# Changing a minibinder against a DUF4158 protein

The target is a DUF4158 domain-containing protein from Bacillaceae, and the sequence used may cover just one domain. The site is a mostly helical surface with a few loop residues, bearing both nonpolar and polar side chains.

Target sequence: MPDELKLIQTKRGDTKLGFAVLFKFFQCEARFPYHKNEIPKSLIHYLAKQLFGNSDVFEQYNWTGRTISYHRTEIRNYFGFREVVNKL

The starting binder, a 66-residue miniprotein: MRIYRPSEFKDLSPEEVIEKIAELGESATPDERWQLAILLIMILSGRGSLSPEIKRKAIELIDSLQ

Predicted structure:
Amino acid sequence: MPDELKLIQTKRGDTKLGFAVLFKFFQCEARFPYHKNEIPKSLIHYLAKQLFGNSDVFEQYNWTGRTISYHRTEIRNYFGFREVVNKL
Amino acid sequence: MRIYRPSEFKDLSPEEVIEKIAELGESATPDERWQLAILLIMILSGRGSLSPEIKRKAIELIDSLQ
């Protein structure tokens, strides 16, 4: 199982899809989305299918709360840690 | 395979993007296939209206990357 999938699977079901969307968006754009409407619906549906979840759960993800803030920090650290390891 | 970003494909047409991602997928690990599928989605979502043929090819490629 890919390392990023393992991290995503550690999240609760109600936040797993939101985390996956932020993770992959950041991986592609090198920033987080400024608003949830910036996120392609096809990305949400694809990730929901891959995680065996319902894409409607994405609407339950709180875009102004502590959870998303913690997830952003975790994602930044994940990619920062990998960059350091690659340089060793 | 390193992390690719959608901006690296900005000079390619949608069909050229599909062809390039398919090429990368021929030797890709499962983790790399996941990355390529999502990369394709992000690139094409940013291109505006796509012909039905390009959409079909994209869906077929995404399915083959699973």
């Amino acid at each position: 199982m890919p390392d990023e999938l393992k991290l995503i699977q550690t999240k609760r079901g109600d936040t797993k899809l939101g985390f996956a969307v932020l993770f992959k968006f950041f991986q592609c754009e090198a920033r987080f989305p400024y608003h949830k409407n910036e996120i392609p619906k096809s990305l949400i549906h694809y990730l929901a299918k891959q995680l065996f979840g319902n894409s409607d759960v994405f609407e339950q993800y709180n875009w102004t709360g502590r959870t998303i803030s913690y997830h952003r920090t975790e994602i930044r650290n994940y990619f920062g840690f990998r960059e350091v390891v690659n340089k060793l | 395979m390193r992390i690719y970003r959608p901006s690296e494909f900005k000079d390619l047409s949608p069909e050229e993007v599909i062809e390039k991602i398919a090429e990368l997928g021929e030797s890709a690990t499962p983790d790399e296939r996941w990355q390529l599928a999502i990369l394709l989605i992000m690139i094409l979502s940013g291109r505006g209206s796509l012909s039905p043929e390009i959409k079909r090819k994209a869906i077929e490629l995404i399915d083959s990357l699973q």

All structures and binding effects here come from computer prediction, not experiment. Each mutant is made from, and compared with, the best design so far, called the baseline.

## I38K

What happens with lysine at position 38 in the binder's second helix, where isoleucine rests against target K24, Y46 and L47?

The mutant is predicted to bind far worse and is discarded. It has no reliable docked structure, but placing a positive charge beside K24 and nonpolar groups is probably costly.

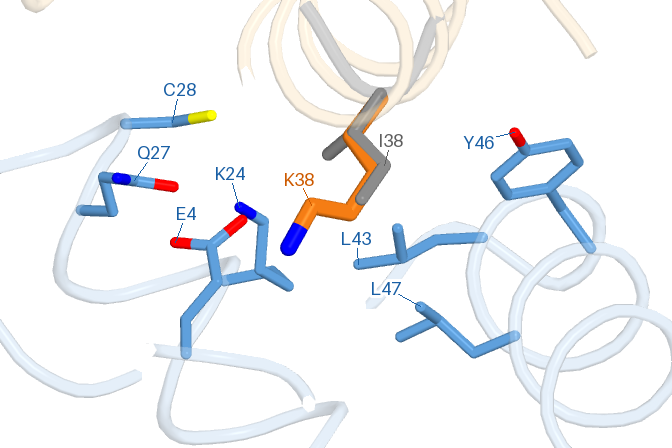
I38K, overlaid on the baseline's pose near target K24, Y46 and L47, with the old side chain gray, the new one orange and target residues blue. Each close-up shows one of several predicted models, with close polar atoms joined by dashes; the text goes by what most predictions agree on, which may be fewer bonds.

## I41F

Binder I41, on the same helix, touches target S42, L43 and Y46. How does phenylalanine fare there?

Computed binding drops sharply, so isoleucine stays. The complex cannot be modelled with confidence; the ring may be too bulky for this spot.

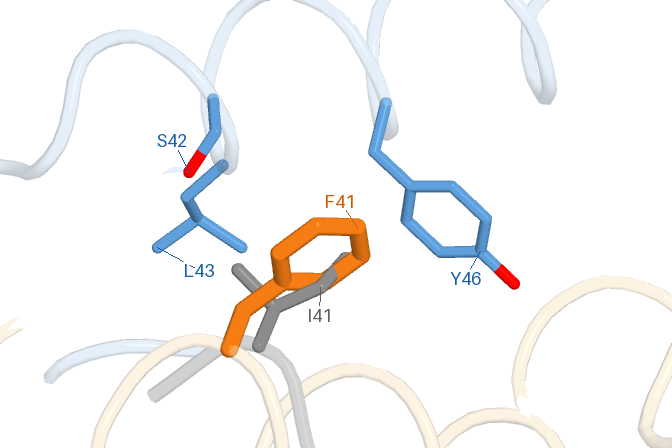
I41F beside target S42, L43 and Y46.

## I38L

What if binder I38, against target K24, Y46 and L47, becomes its isomer leucine?

This mutant is expected to be a much weaker binder, with no dependable pose, and is dropped. Leucine is similarly hydrophobic but branches farther from the backbone, which suggests that shape matters here.

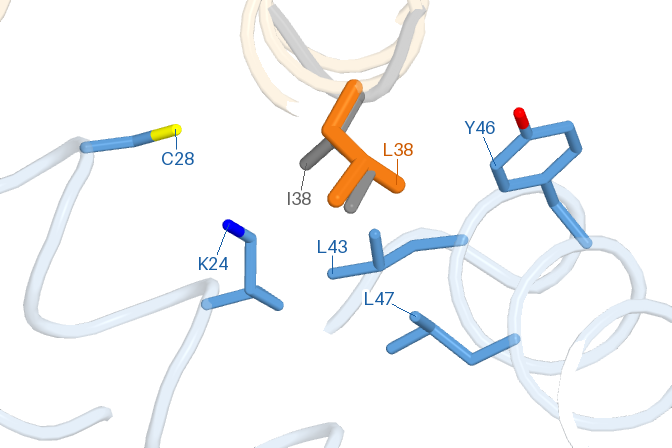
I38L beside target K24, Y46 and L47.

## R5N

R5, in the binder's opening loop, lies against target C28. What does asparagine do?

Predicted binding is about the same, and the baseline stands. N5 makes no lasting contact and a few contacts shift along the second helix, so arginine seems to contribute little.

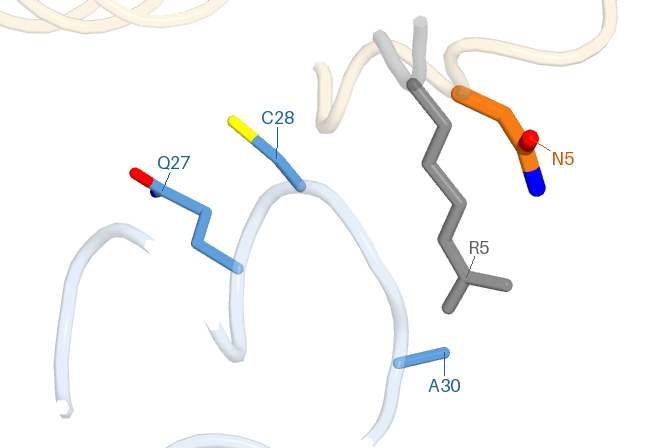
R5N near target Q27, C28 and A30.

## R5G

And if glycine removes the binder side chain that meets target C28 altogether?

The mutant ranks level with the baseline and is not adopted. G5 only grazes C28, again suggesting that this side chain is dispensable.

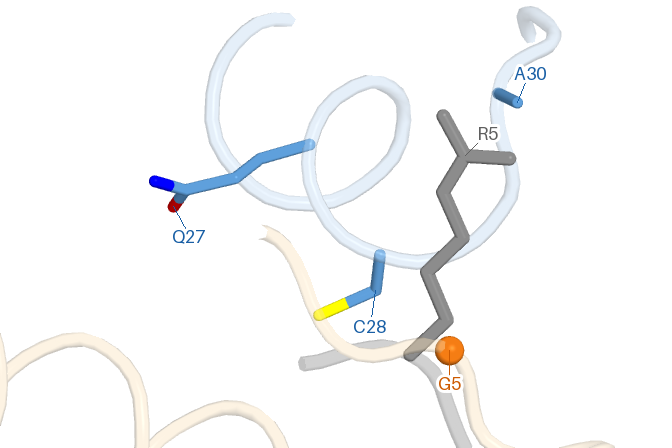
R5G near target Q27, C28 and A30.

## W34F

Binder W34, in the second helix, sits against target L5, L47 and Q50. What follows from a smaller aromatic ring?

The mutant is predicted to bind more tightly and becomes the baseline. F34 keeps those partners and adds Y46, perhaps because a single ring settles more easily between the target's helices.

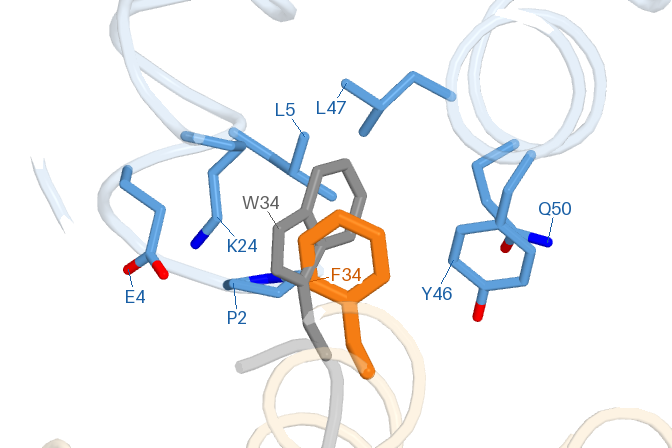
W34F among target L5, Y46, L47 and Q50.

## F34V/I62W/Q66F

Binder F34 touches target L5, Y46, L47 and Q50, I62 in the third helix meets Y46, and terminal Q66 brushes K49. What comes of shrinking the first and making the others aromatic?

The mutant ranks far lower, lacks a trustworthy pose and is set aside. A gap at 34 or crowding at 62 could be responsible, but the changes cannot be separated.

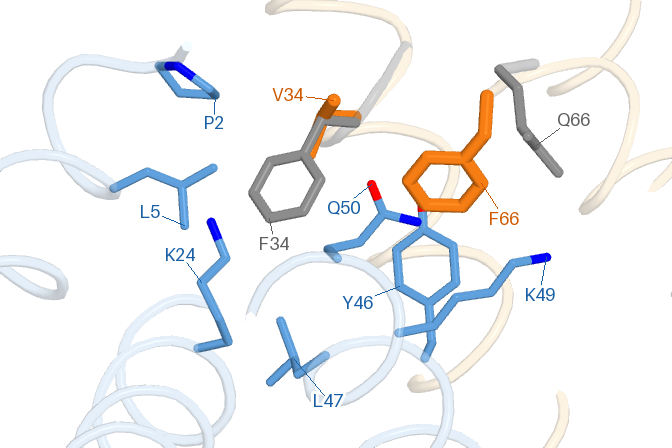
F34V and Q66F, overlaid on the baseline's pose near target L5, Y46, L47 and K49.

## Q35N

Q35, in the binder's second helix, has no consistent target partner. Does shortening it by one carbon matter?

Computed binding goes up, and N35 joins the baseline. It hydrogen-bonds to target K24, although binder S45 loses its bond to target S42. The shorter amide may be better placed to meet the lysine.

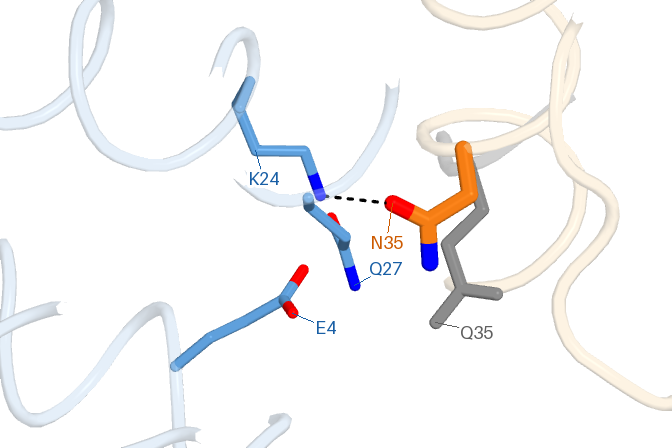
Q35N near target E4, K24 and Q27.

## R5L/N35Q/Q66M

Binder N35 bonds to target K24, while R5 skims Q27 and C28, and Q66 skims Y46, K49 and Q50. What if all three change?

The mutant is predicted to bind much more weakly and is rejected. No convincing complex emerges. Restoring Q35 undoes a gain, but earlier designs docked with glutamine there, so that alone seems insufficient as an explanation.

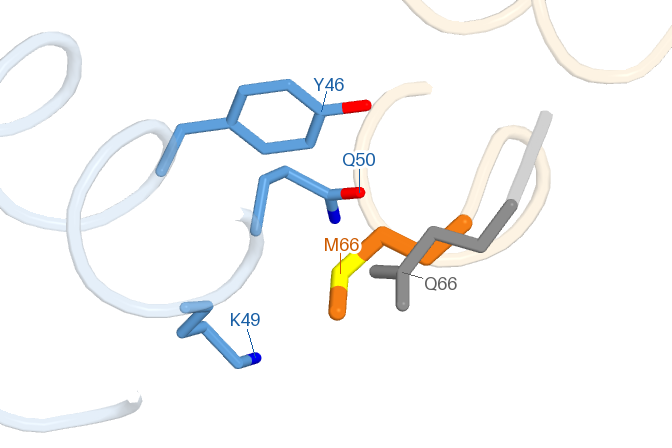
Q66M near target Y46, K49 and Q50.

## I3Y/F34W/M42I

Binder loop residue I3 lightly touches target Q27. On the second helix, F34 meets L5, K24, Y46, L47 and Q50, and M42 spans F25, C28, E29, P40 and L43. How does this triple change fare?

It ranks far lower and is not kept. Y3 hydrogen-bonds to target E4 and R82, but W34 shifts away from L47 and Q50, and I42 reaches only C28 and L43. The lost packing may outweigh the new bonds, though no change is isolated.

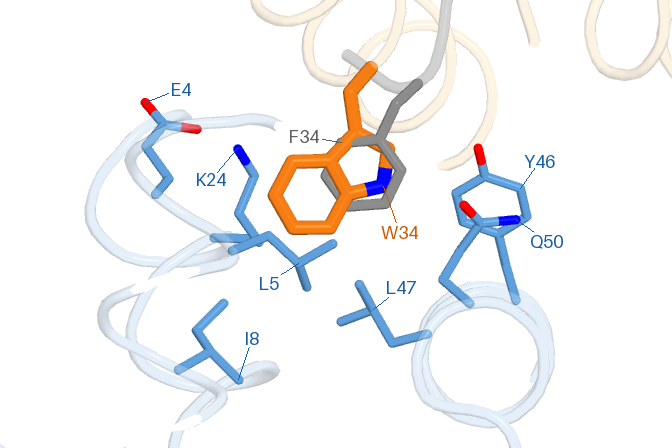
F34W among target L5, I8, K24 and Y46.

## S49P

Binder S49 lies in a loop with no regular target contact. What does a rigid proline do?

Computed binding hardly moves, and serine remains. P49 also stays clear of the target, which probably explains the indifference.

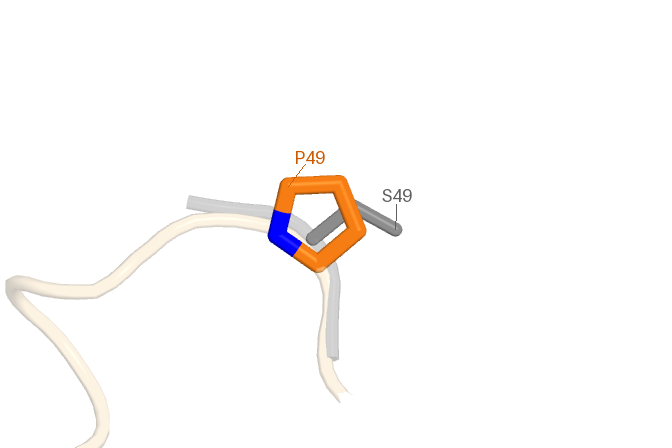
S49P, with no target residue close enough to show.

## P6L

P6, in the binder's opening loop, leans on target C28. What happens with leucine?

The mutant is predicted to bind worse and is dropped. Yet L6 touches C28 and E29, and its backbone NH, which proline lacks, allows a hydrogen bond to C28's backbone. These contacts do not explain the decline.

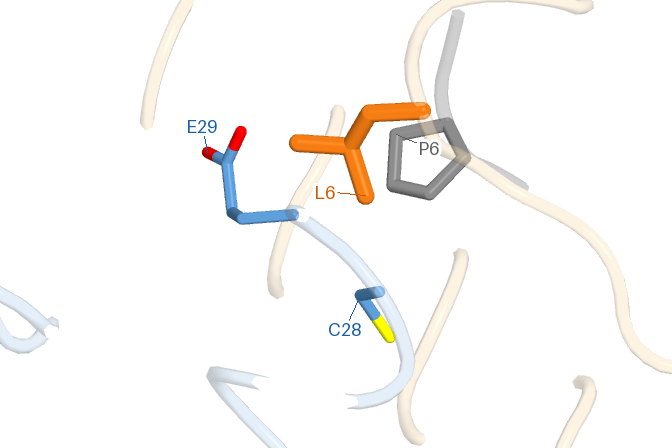
P6L beside target C28 and E29.

## P6T/K20R/I38T

Binder P6 touches target C28, K20 in the first helix has no steady partner, and I38 now meets K24, L43 and Y46. What do two threonines and an arginine bring?

The mutant is expected to be a stronger binder, and all three changes enter the baseline. T6 makes the same backbone bond as L6 but also hydrogen-bonds to target E29. T38 keeps isoleucine's partners, perhaps because it too branches next to the backbone, unlike leucine or lysine. R20 stays out of contact.

Elsewhere, binder D31 bonds to the backbone of target D3 despite their like charges, and N35 loses its bond to K24. No single change can be given the credit.

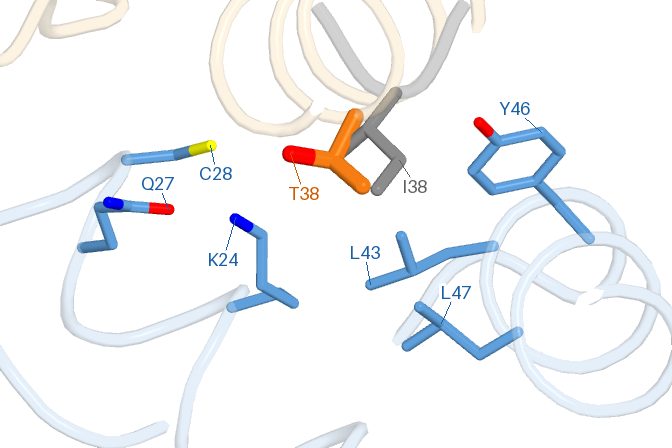
I38T beside target K24, L43 and Y46.

## R5M

Binder R5 now hydrogen-bonds to the backbone of target Q27 and touches C28 and A30. What does methionine do in its place?

Predicted binding is essentially unchanged, so R5 stays. M5 keeps the packing without the hydrogen bond, which therefore seems to be worth little.

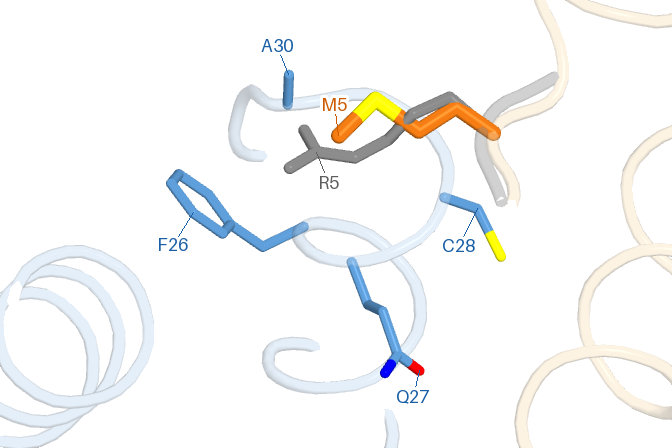
R5M near target Q27, C28 and A30.

## I3T

In the binder's opening loop, I3 rests on target Q27 and F79. How does polar threonine compare?

The two designs rank about equally, and the baseline is retained. T3 keeps Q27 and trades F79 for a hydrogen bond to target R82, apparently an even exchange.

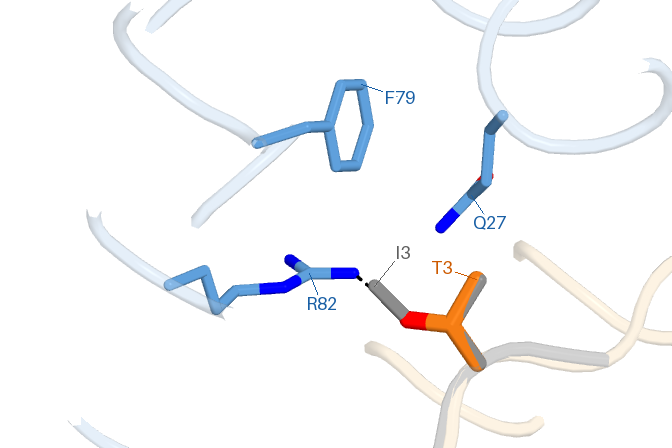
I3T near target Q27, F79 and R82.

## P30W/D31V/M42F

On the binder's second helix, P30 touches target P2, D31 touches P2 and bonds to the backbone of D3 and E4, and M42 meets F25, C28, E29 and P40. What if tryptophan, valine and phenylalanine replace them?

Computed binding falls steeply, and the mutant is discarded. W30 and F42 keep their partners, but V31 touches only P2, and binder F34 loses target P2 and L5. The hold on the target's N-terminus probably loosens, though the blame cannot be pinned on one change.

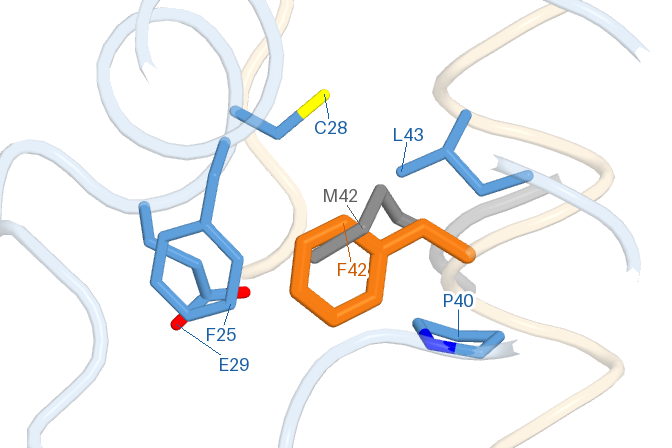
M42F among target F25, C28, E29 and P40.

## L39R

Binder L39, in the second helix, lies against target C28. What does arginine do there?

The mutant is predicted to bind far worse, so leucine stays. R39 hydrogen-bonds to C28's backbone, and new polar contacts include a salt bridge from binder D63 to target K49. However, binder T6 loses its packing and backbone pairing with C28, bonding through its side chain instead, and I3 leaves target F79. Arginine may be dislodging the opening loop.

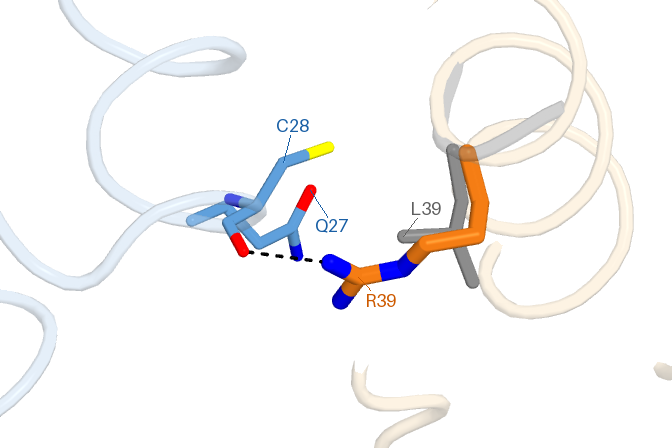
L39R beside target Q27 and C28.

## What this target wants

The best design carries P6T/K20R/W34F/Q35N/I38T. It is predicted to bind far better than the starting binder, with a confidently modelled interface.

Its sequence: MRIYRTSEFKDLSPEEVIERIAELGESATPDERFNLATLLIMILSGRGSLSPEIKRKAIELIDSLQ

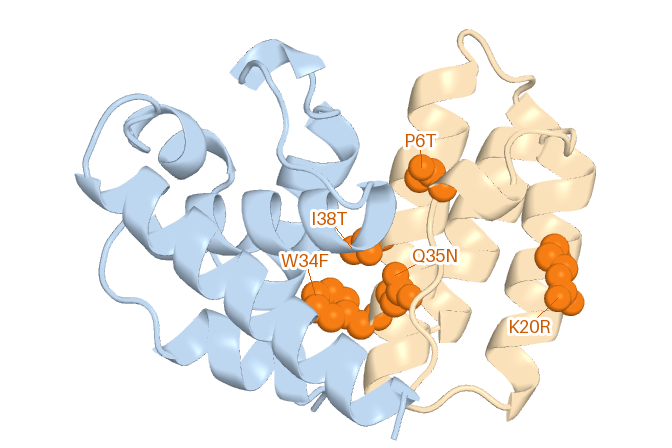
The whole complex, with the target pale blue, the binder pale orange and side chains that differ from the start as orange spheres.

The predictions favor a binder whose second helix fits closely against target L5, K24, L43, Y46 and L47. On that helix they prefer phenylalanine to tryptophan at 34, asparagine to glutamine at 35, a β-branched residue (isoleucine or threonine) at 38, and isoleucine at 41. Around target C28, they favor binder L39 and, on the evidence of combined changes only, T6 and M42. Similarly indirect evidence supports binder D31 against the backbone of target D3 and E4.

Binder positions 3, 5 and 49 tolerate the single changes tried. The predictions argue against lysine or leucine at 38, phenylalanine at 41, arginine at 39 and leucine at 6. Extra hydrogen bonds alone do not ensure better computed binding, especially when existing packing is lost.